The starting design is a 90-residue minibinder with three helices, modelled against a Lachnospiraceae flagellin. Its first helix lies along the target's helical face, the following loop reaches toward the target's N-terminal region, and the other two helices add contacts alongside. Every structure and binding outcome here is computed, and none has been measured.

Target: MAYRDENGKITIDDVAAGEDIRKIERAQAILQNALQSLRAAQTEGANSKGQTAQAIYDKSQELINQIQRLDNNLEETTNYIRHVLAVYKAKDEMLKAIMASQNMV

Starting design: HFRSARELLEAFRRRTRRALENLDEFAREIESIPFSSFPGAGSYLRDLRRGLFFEDLEEAFFIFGGFFDEEAYEELLEKLEEDREFLRSQ

Predicted structure:
């Protein structure tokens, strides 16, 4: 869990992290639907030859590239959240073990 | 497999309209994310989202905005038909 307790100590909120990741991944799925539609449009354009068809294809590709960059950045974002969550869970388990051993003394 | 220029352009228009509808849905989904899982996460993610999100969506609407103008659409259709007739004559 990640939150600031009454002593100012930071802990991670697993539920909030999972919800953020799930929403980002849902948004990525919506982007994939947009990419699928644009790639299908490119296939229609590829069957037509000439200057006009090429211009339509090039504009579609420019948009596809921009959406792909956005999807890549969202993937990095979910990977970052997962990494921070894993680090905090490991630190939390270490702290619990240390506190348990101190209570034995 | 043969298609008229109008059939091909209408298919392209339909698919790009669907893509823009998906981008609009994406914008709403992203706006719903609280980014509150730990201190600093929200600020980092909001800054990343704001910079990339606004620029990419504005570019998308600019690229496709003229495609749905009926005068520009009919002009494209005429050019596509001319291209097809020229190629057919080869």
């Amino acid at each position: 869990m990640a939150y600031r307790d009454e002593n100012g100590k930071i802990t991670i909120d697993d539920v909030a992290a999972g919800e953020d990741i799930r929403k980002i991944e849902r948004a990525q799925a919506i982007l994939q639907n947009a990419l699928q539609s644009l790639r299908a449009a490119q296939t229609e354009g590829a069957n037509s030859k000439g200057q006009t068809a090429q211009a339509i294809y090039d504009k579609s590709q420019e948009l596809i590239n921009q959406i792909q960059r956005l999807d890549n950045n969202l993937e990095e974002t979910t990977n970052y959240i997962r990494h921070v969550l894993a680090v905090y869970k490991a630190k939390d388990e270490m702290l619990k073990a240390i506190m348990a051993s101190q209570n034995m003394v | 497999h043969f298609r008229s220029a109008r059939e091909l352009l209408e298919a392209f228009r339909r698919r790009t309209r669907r893509a823009l509808e998906n981008l609009d849905e994406f914008a709403r989904e992203i706006e719903s994310i609280p980014f509150s899982s730990f201190p600093g996460a929200g600020s980092y993610l909001r800054d990343l989202r704001r910079g990339l999100f606004f620029e990419d969506l504005e570019e998308a609407f600019f690229i496709f905005g003229g495609f749905f103008d009926e005068e520009a659409y009919e002009e494209l259709l005429e050019k596509l038909e001319e291209d097809r007739e020229f190629l057919r004559s080869q």

Edits always name binder residues, and each mutant is built from and compared with the baseline, the best design so far.

F12Q+F38D+D83A alters three separate contact sites. Phe12 rests on target Ala41 and Ile56, loop residue Phe38 meets target Ala2 and Val84, and Asp83 hydrogen-bonds to the target backbone at Gln51 and Thr52. Under these edits, the interface is predicted to become much weaker. No reliable pose emerges. Polar groups probably suit the two nonpolar patches poorly, and alanine cannot make aspartate's side-chain bonds.

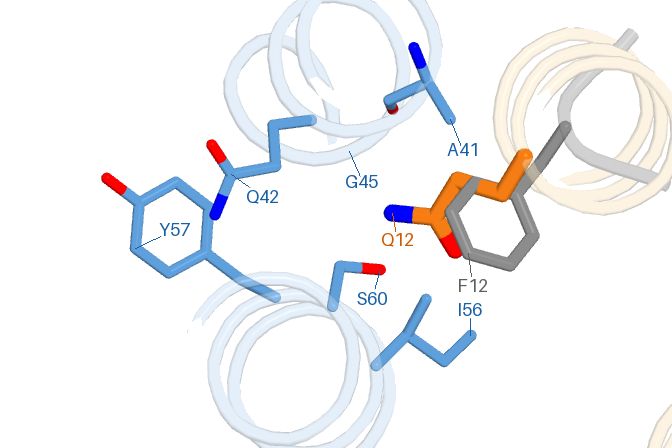
F12Q, laid onto the starting pose near target Ala41 and Ile56, with the old side chain gray, the new one orange and target residues blue. The close-ups each come from a single predicted structure, whose polar contacts are dashed; the discussion ignores those that don't recur across predictions.

L45Y+A60I changes the second helix, where Leu45 grazes target Thr77 and Ile81, and Ala60 grazes target Leu63. The predicted effect on binding is an improvement, and both edits enter the baseline. Tyr45 finds no lasting partner, while Ile60 reaches target Gln66, plausibly filling space that alanine leaves empty.

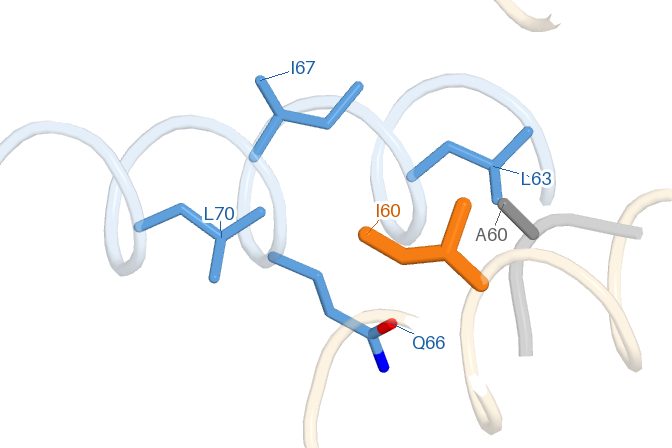
A60I beside target Leu63, Gln66 and Leu70.

Y44F+I60A trims two side chains: Tyr44, which hydrogen-bonds to target Thr77 and leans on Tyr80, and Ile60, against target Gln66. In this mutant, the modelled association is weaker than in the baseline. Phe44 keeps only the Tyr80 contact, and Ala60 hardly reaches the target, consistent with a need for some bulk at position 60.

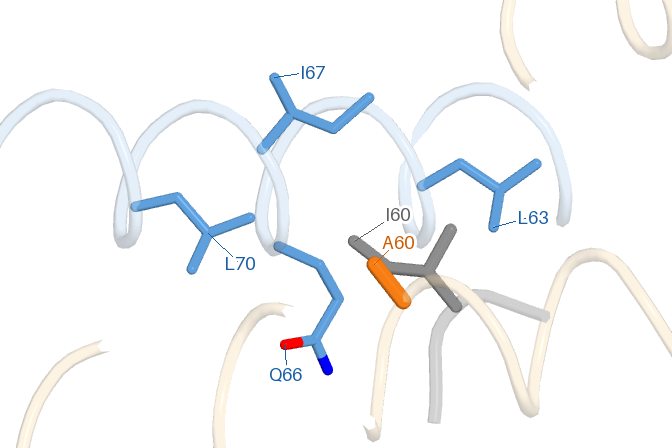
I60A beside target Leu63, Gln66 and Ile67.

I60F+R84S replaces the isoleucine against target Gln66 and a third-helix arginine that skims target Ser48. The interface is expected to weaken. Phe60 meets target Leu63 instead of Gln66, binder Ile63 loses its hold on that leucine, and Ser84 makes no regular contact. The ring may crowd its neighbor.

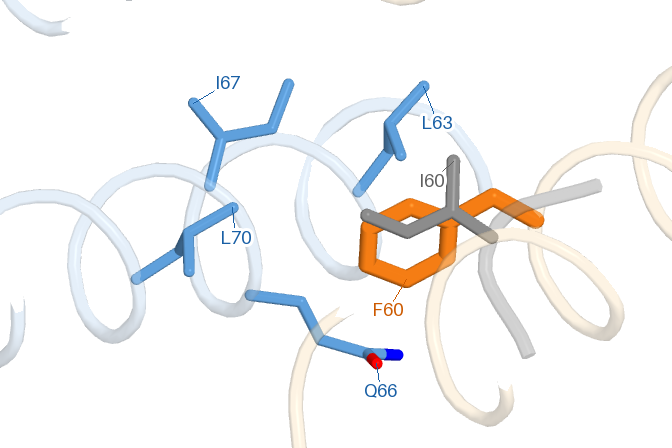
I60F among target Leu63, Gln66 and Leu70.

E29P+S37V+Y44W replaces Glu29, salt-bridged to target Arg26; Ser37, whose backbone bonds to that of target Asp13; and Tyr44, beside target Thr77 and Tyr80. The computed effect is a large reduction in binding. The binder cannot be placed with confidence. Proline, which removes the charge and tends to disrupt helices, is one plausible cause.

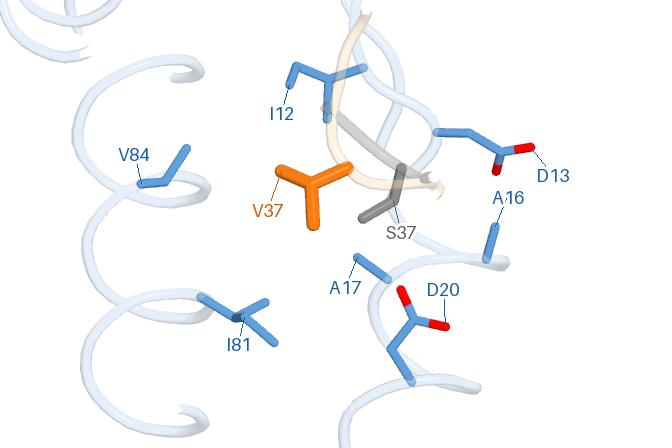
S37V near target Asp13, Ala16 and Ala17.

F38W+L48M+F64V involves Phe38, nestled among target Ile12, Tyr80, Ile81 and Val84; Leu48, brushing target Thr77; and Phe64, on target Leu38 and Leu63. Predicted binding is weaker than in the baseline. Trp38 retains only Ile81, Val64 only Leu63, and Met48 no stable contact. Binder Ser37 also loses its backbone bond, suggesting that the larger ring displaces the loop.

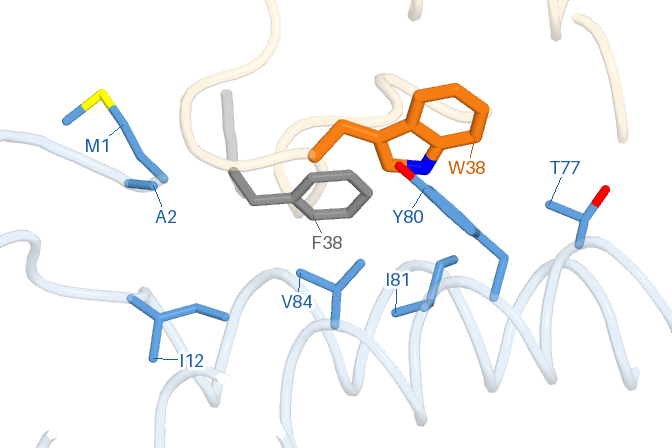
F38W near target Ile12, Tyr80, Ile81 and Val84.

L9F+I60V enlarges Leu9, at the edge of target Ile56, and shortens Ile60, against target Gln66. Under this pair, the modelled interface becomes weaker. Yet Phe9 settles against Ile56 and Val60 touches both Gln66 and Ile67, so the contacts do not explain the loss.

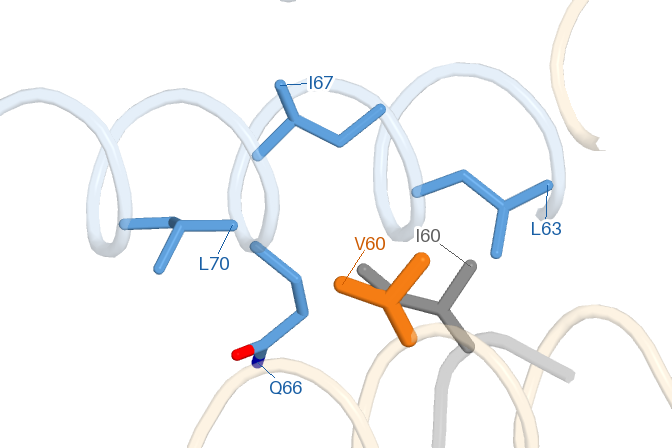
I60V beside target Gln66 and Ile67.

R18A+I33Y changes Arg18, lightly touching target Ser37, and loop residue Ile33, lying across target Asp20, Lys23 and Ile24. The expected effect is reduced binding. Ala18 stays marginal. Tyr33 hydrogen-bonds to Asp20 and the nearby target backbone but leaves Ile24, while binder Ser37 loses its bond to target Asp13. The new polar bonds apparently fail to repay the lost fit.

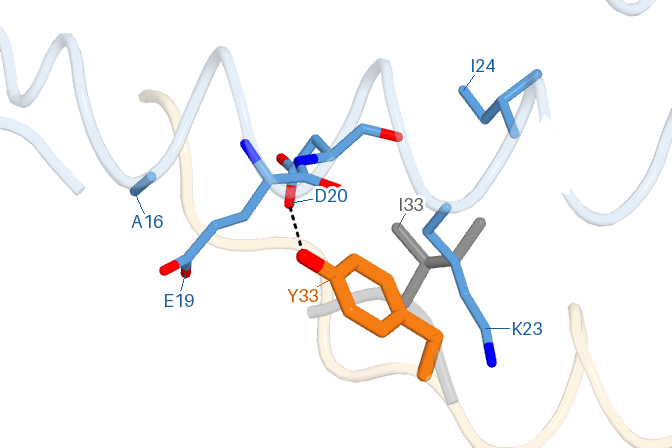
I33Y near target Glu19, Asp20, Lys23 and Ile24.

E59F+F67Y edits Glu59, against target Gln66, and Phe67, against target Lys59. This mutant is predicted to bind more weakly than the baseline. Both new residues keep the same partners, leaving the cause unclear, though a phenyl ring may be ill suited to the polar surroundings of Gln66.

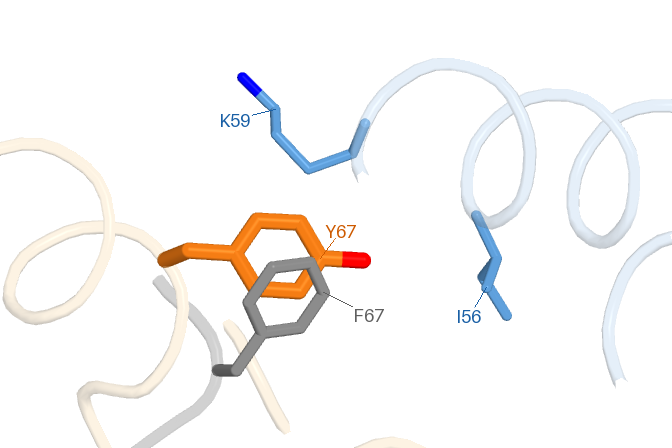
F67Y near target Ile56 and Lys59.

F2S+Y44I replaces Phe2, which has no consistent partner, and Tyr44, bonded to target Thr77 and resting on Tyr80. The predicted interface becomes neither stronger nor weaker, and the baseline stands. Ser2 stays free, Ile44 keeps the Tyr80 contact, and binder Phe26 and Leu48 gain target Leu70 and Leu74, respectively. The tyrosine's hydrogen bond therefore seems dispensable.

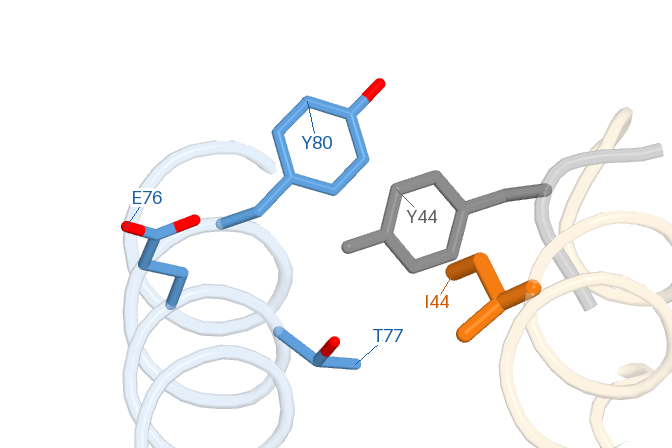
Y44I beside target Thr77 and Tyr80.

I33L+L48M exchanges Ile33, on target Asp20, Lys23 and Ile24, and Leu48, just reaching target Thr77. The modelled effect on binding is a large reduction. Met48 remains peripheral, Leu33 loses Asp20, and binder Ser37 trades its backbone bond with target Asp13 for a bond to Asp20. The loop may be sensitive even to a change in side-chain branching.

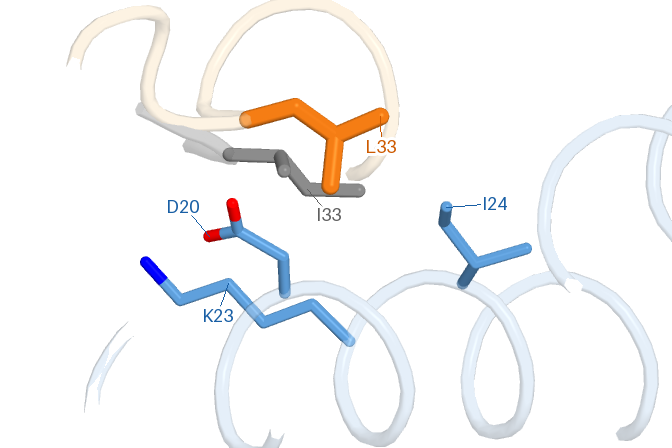
I33L against target Asp20, Lys23 and Ile24.

L23R+Y44H alters Leu23, against target Ile67, and Tyr44, at target Thr77 and Tyr80. Here the computed association is far weaker than in the baseline. His44 preserves the tyrosine's contacts, hydrogen bond included, whereas Arg23 has no settled partner. A charge facing nonpolar target surface is the likelier problem.

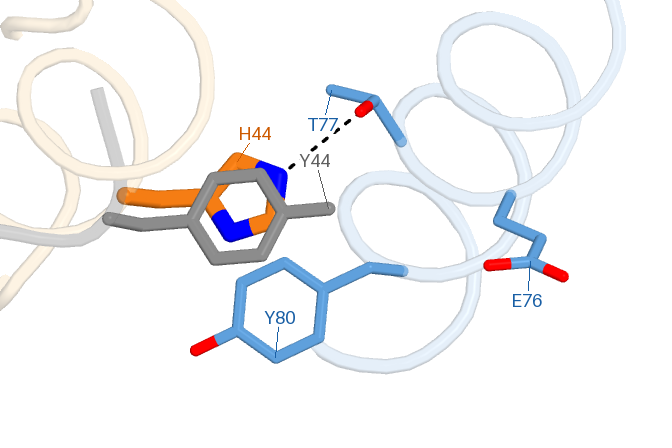
Y44H beside target Thr77 and Tyr80.

R15T+I33V+P34W changes Arg15, which covers target Ala40 and Ala41 and pairs with Glu44; Ile33, on target Asp20, Lys23 and Ile24; and Pro34, skirting that same patch. The interface is expected to become weaker. Thr15 keeps only Ala41, Val33 loses Asp20, and Trp34 adds little. Shorter side chains and the missing salt bridge could account for this.

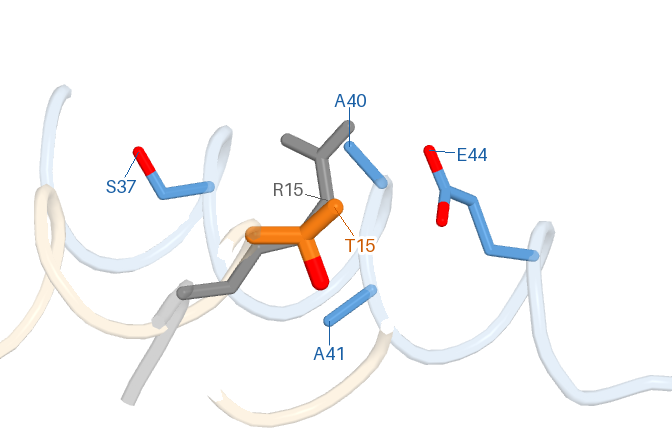
R15T near target Ala40, Ala41 and Glu44.

A19V+G42S+I63T edits Ala19, facing target Ala34 and Leu38; Gly42, with no regular contact; and Ile63, against target Lys59, Glu62 and Leu63. The predicted effect is a large improvement, and all three edits join the baseline. Their partners are unchanged, but binder Leu8 gains target Ala53 and Ile56, and binder Phe12 gains target Lys59. Valine may fill its nonpolar site better and threonine may suit its charged neighbors, although neither edit is tested alone.

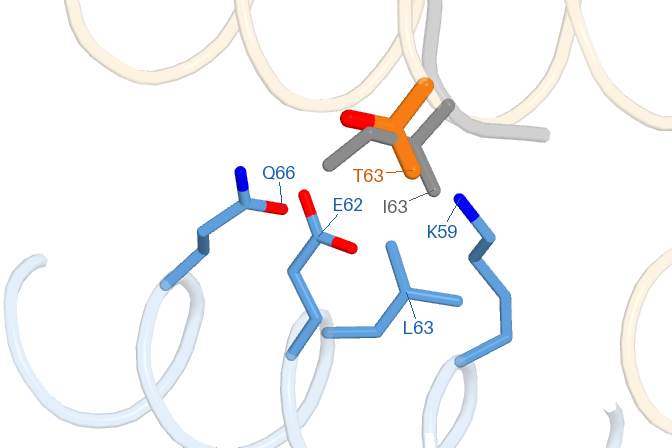
I63T among target Lys59, Glu62 and Leu63.

L8I+V19A+P39A changes Leu8, on target Glu44, Ala53 and Ile56; Val19, on target Ala34 and Leu38; and Pro39, on target Tyr88. Modelled binding is much weaker than in the baseline. Ala19 keeps its partners, but Ile8 makes only glancing contacts, Ala39 leaves Tyr88, and binder Phe12 loses target Lys59. The start of the first helix appears less well seated.

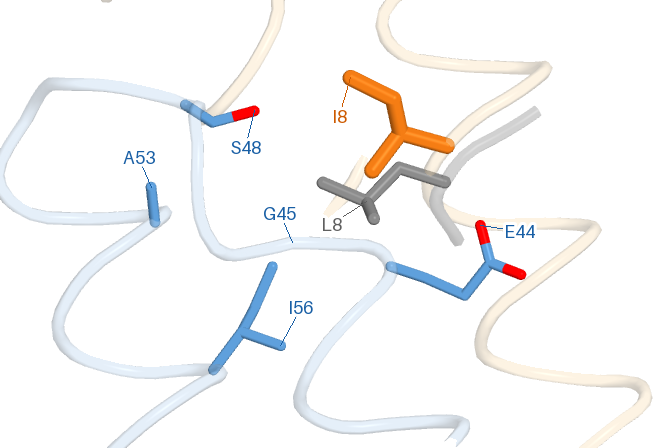
L8I near target Glu44, Ala53 and Ile56.

L8I+I33V again replaces the leucine on target Glu44, Ala53 and Ile56, along with the isoleucine on target Asp20, Lys23 and Ile24. The predicted interface becomes far weaker. Val33 keeps its partners this time, while Ile8 again withdraws and binder Phe12 again loses target Lys59. The repetition suggests that branching close to the backbone fits poorly at position 8.

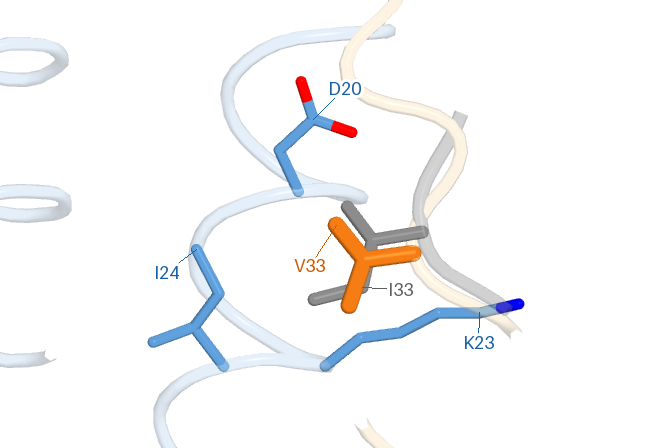
I33V against target Asp20, Lys23 and Ile24.

S32E+F38L replaces Ser32, grazing target Lys23, and Phe38, among target Ile12, Tyr80 and Val84. The computed effect is a large reduction in binding. Glu32 forms no salt bridge with the lysine, and Leu38 keeps Tyr80 and gains Ile81 but loses Ile12 and Val84. Leucine probably cannot span the patch as the ring does.

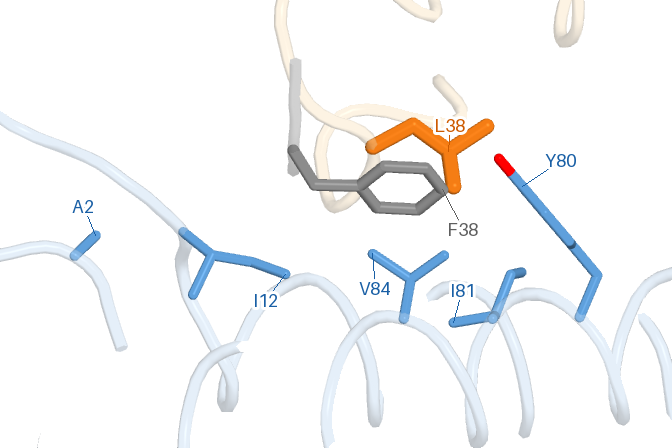
F38L near target Ile12, Tyr80, Ile81 and Val84.

The best design overall carries A19V+G42S+L45Y+A60I+I63T. It has a confidently modelled interface and is predicted to bind far better than the start.

Final design: HFRSARELLEAFRRRTRRVLENLDEFAREIESIPFSSFPGASSYYRDLRRGLFFEDLEEIFFTFGGFFDEEAYEELLEKLEEDREFLRSQ

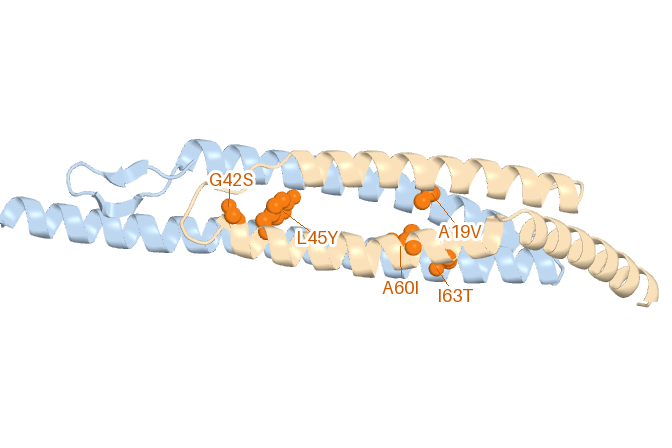
The final complex, with the target pale blue, the binder pale orange and side chains that differ from the start as orange spheres.

For this target, the predictions favor a close-fitting nonpolar stripe on the binder's first helix, formed by Leu8, Phe12, Val19, Leu23 and Phe26, with Arg15 and Glu29 pairing with target Glu44 and Arg26. In the binder's loop they favor isoleucine at 33, phenylalanine at 38 and a backbone that lets Ser37 bond to target Asp13. Further along the binder, they favor isoleucine at 60, threonine at 63 and aspartate at 83, the last bonding to the target backbone. Binder position 44 appears to tolerate an aliphatic side chain that still reaches target Tyr80.

Because the edits come in groups, these individual preferences remain inferences. The predictions argue against charges on the nonpolar patches, proline within the first helix, and seemingly conservative swaps at binder positions 8, 33, 38 and 60, where shape appears to matter as much as hydrophobicity.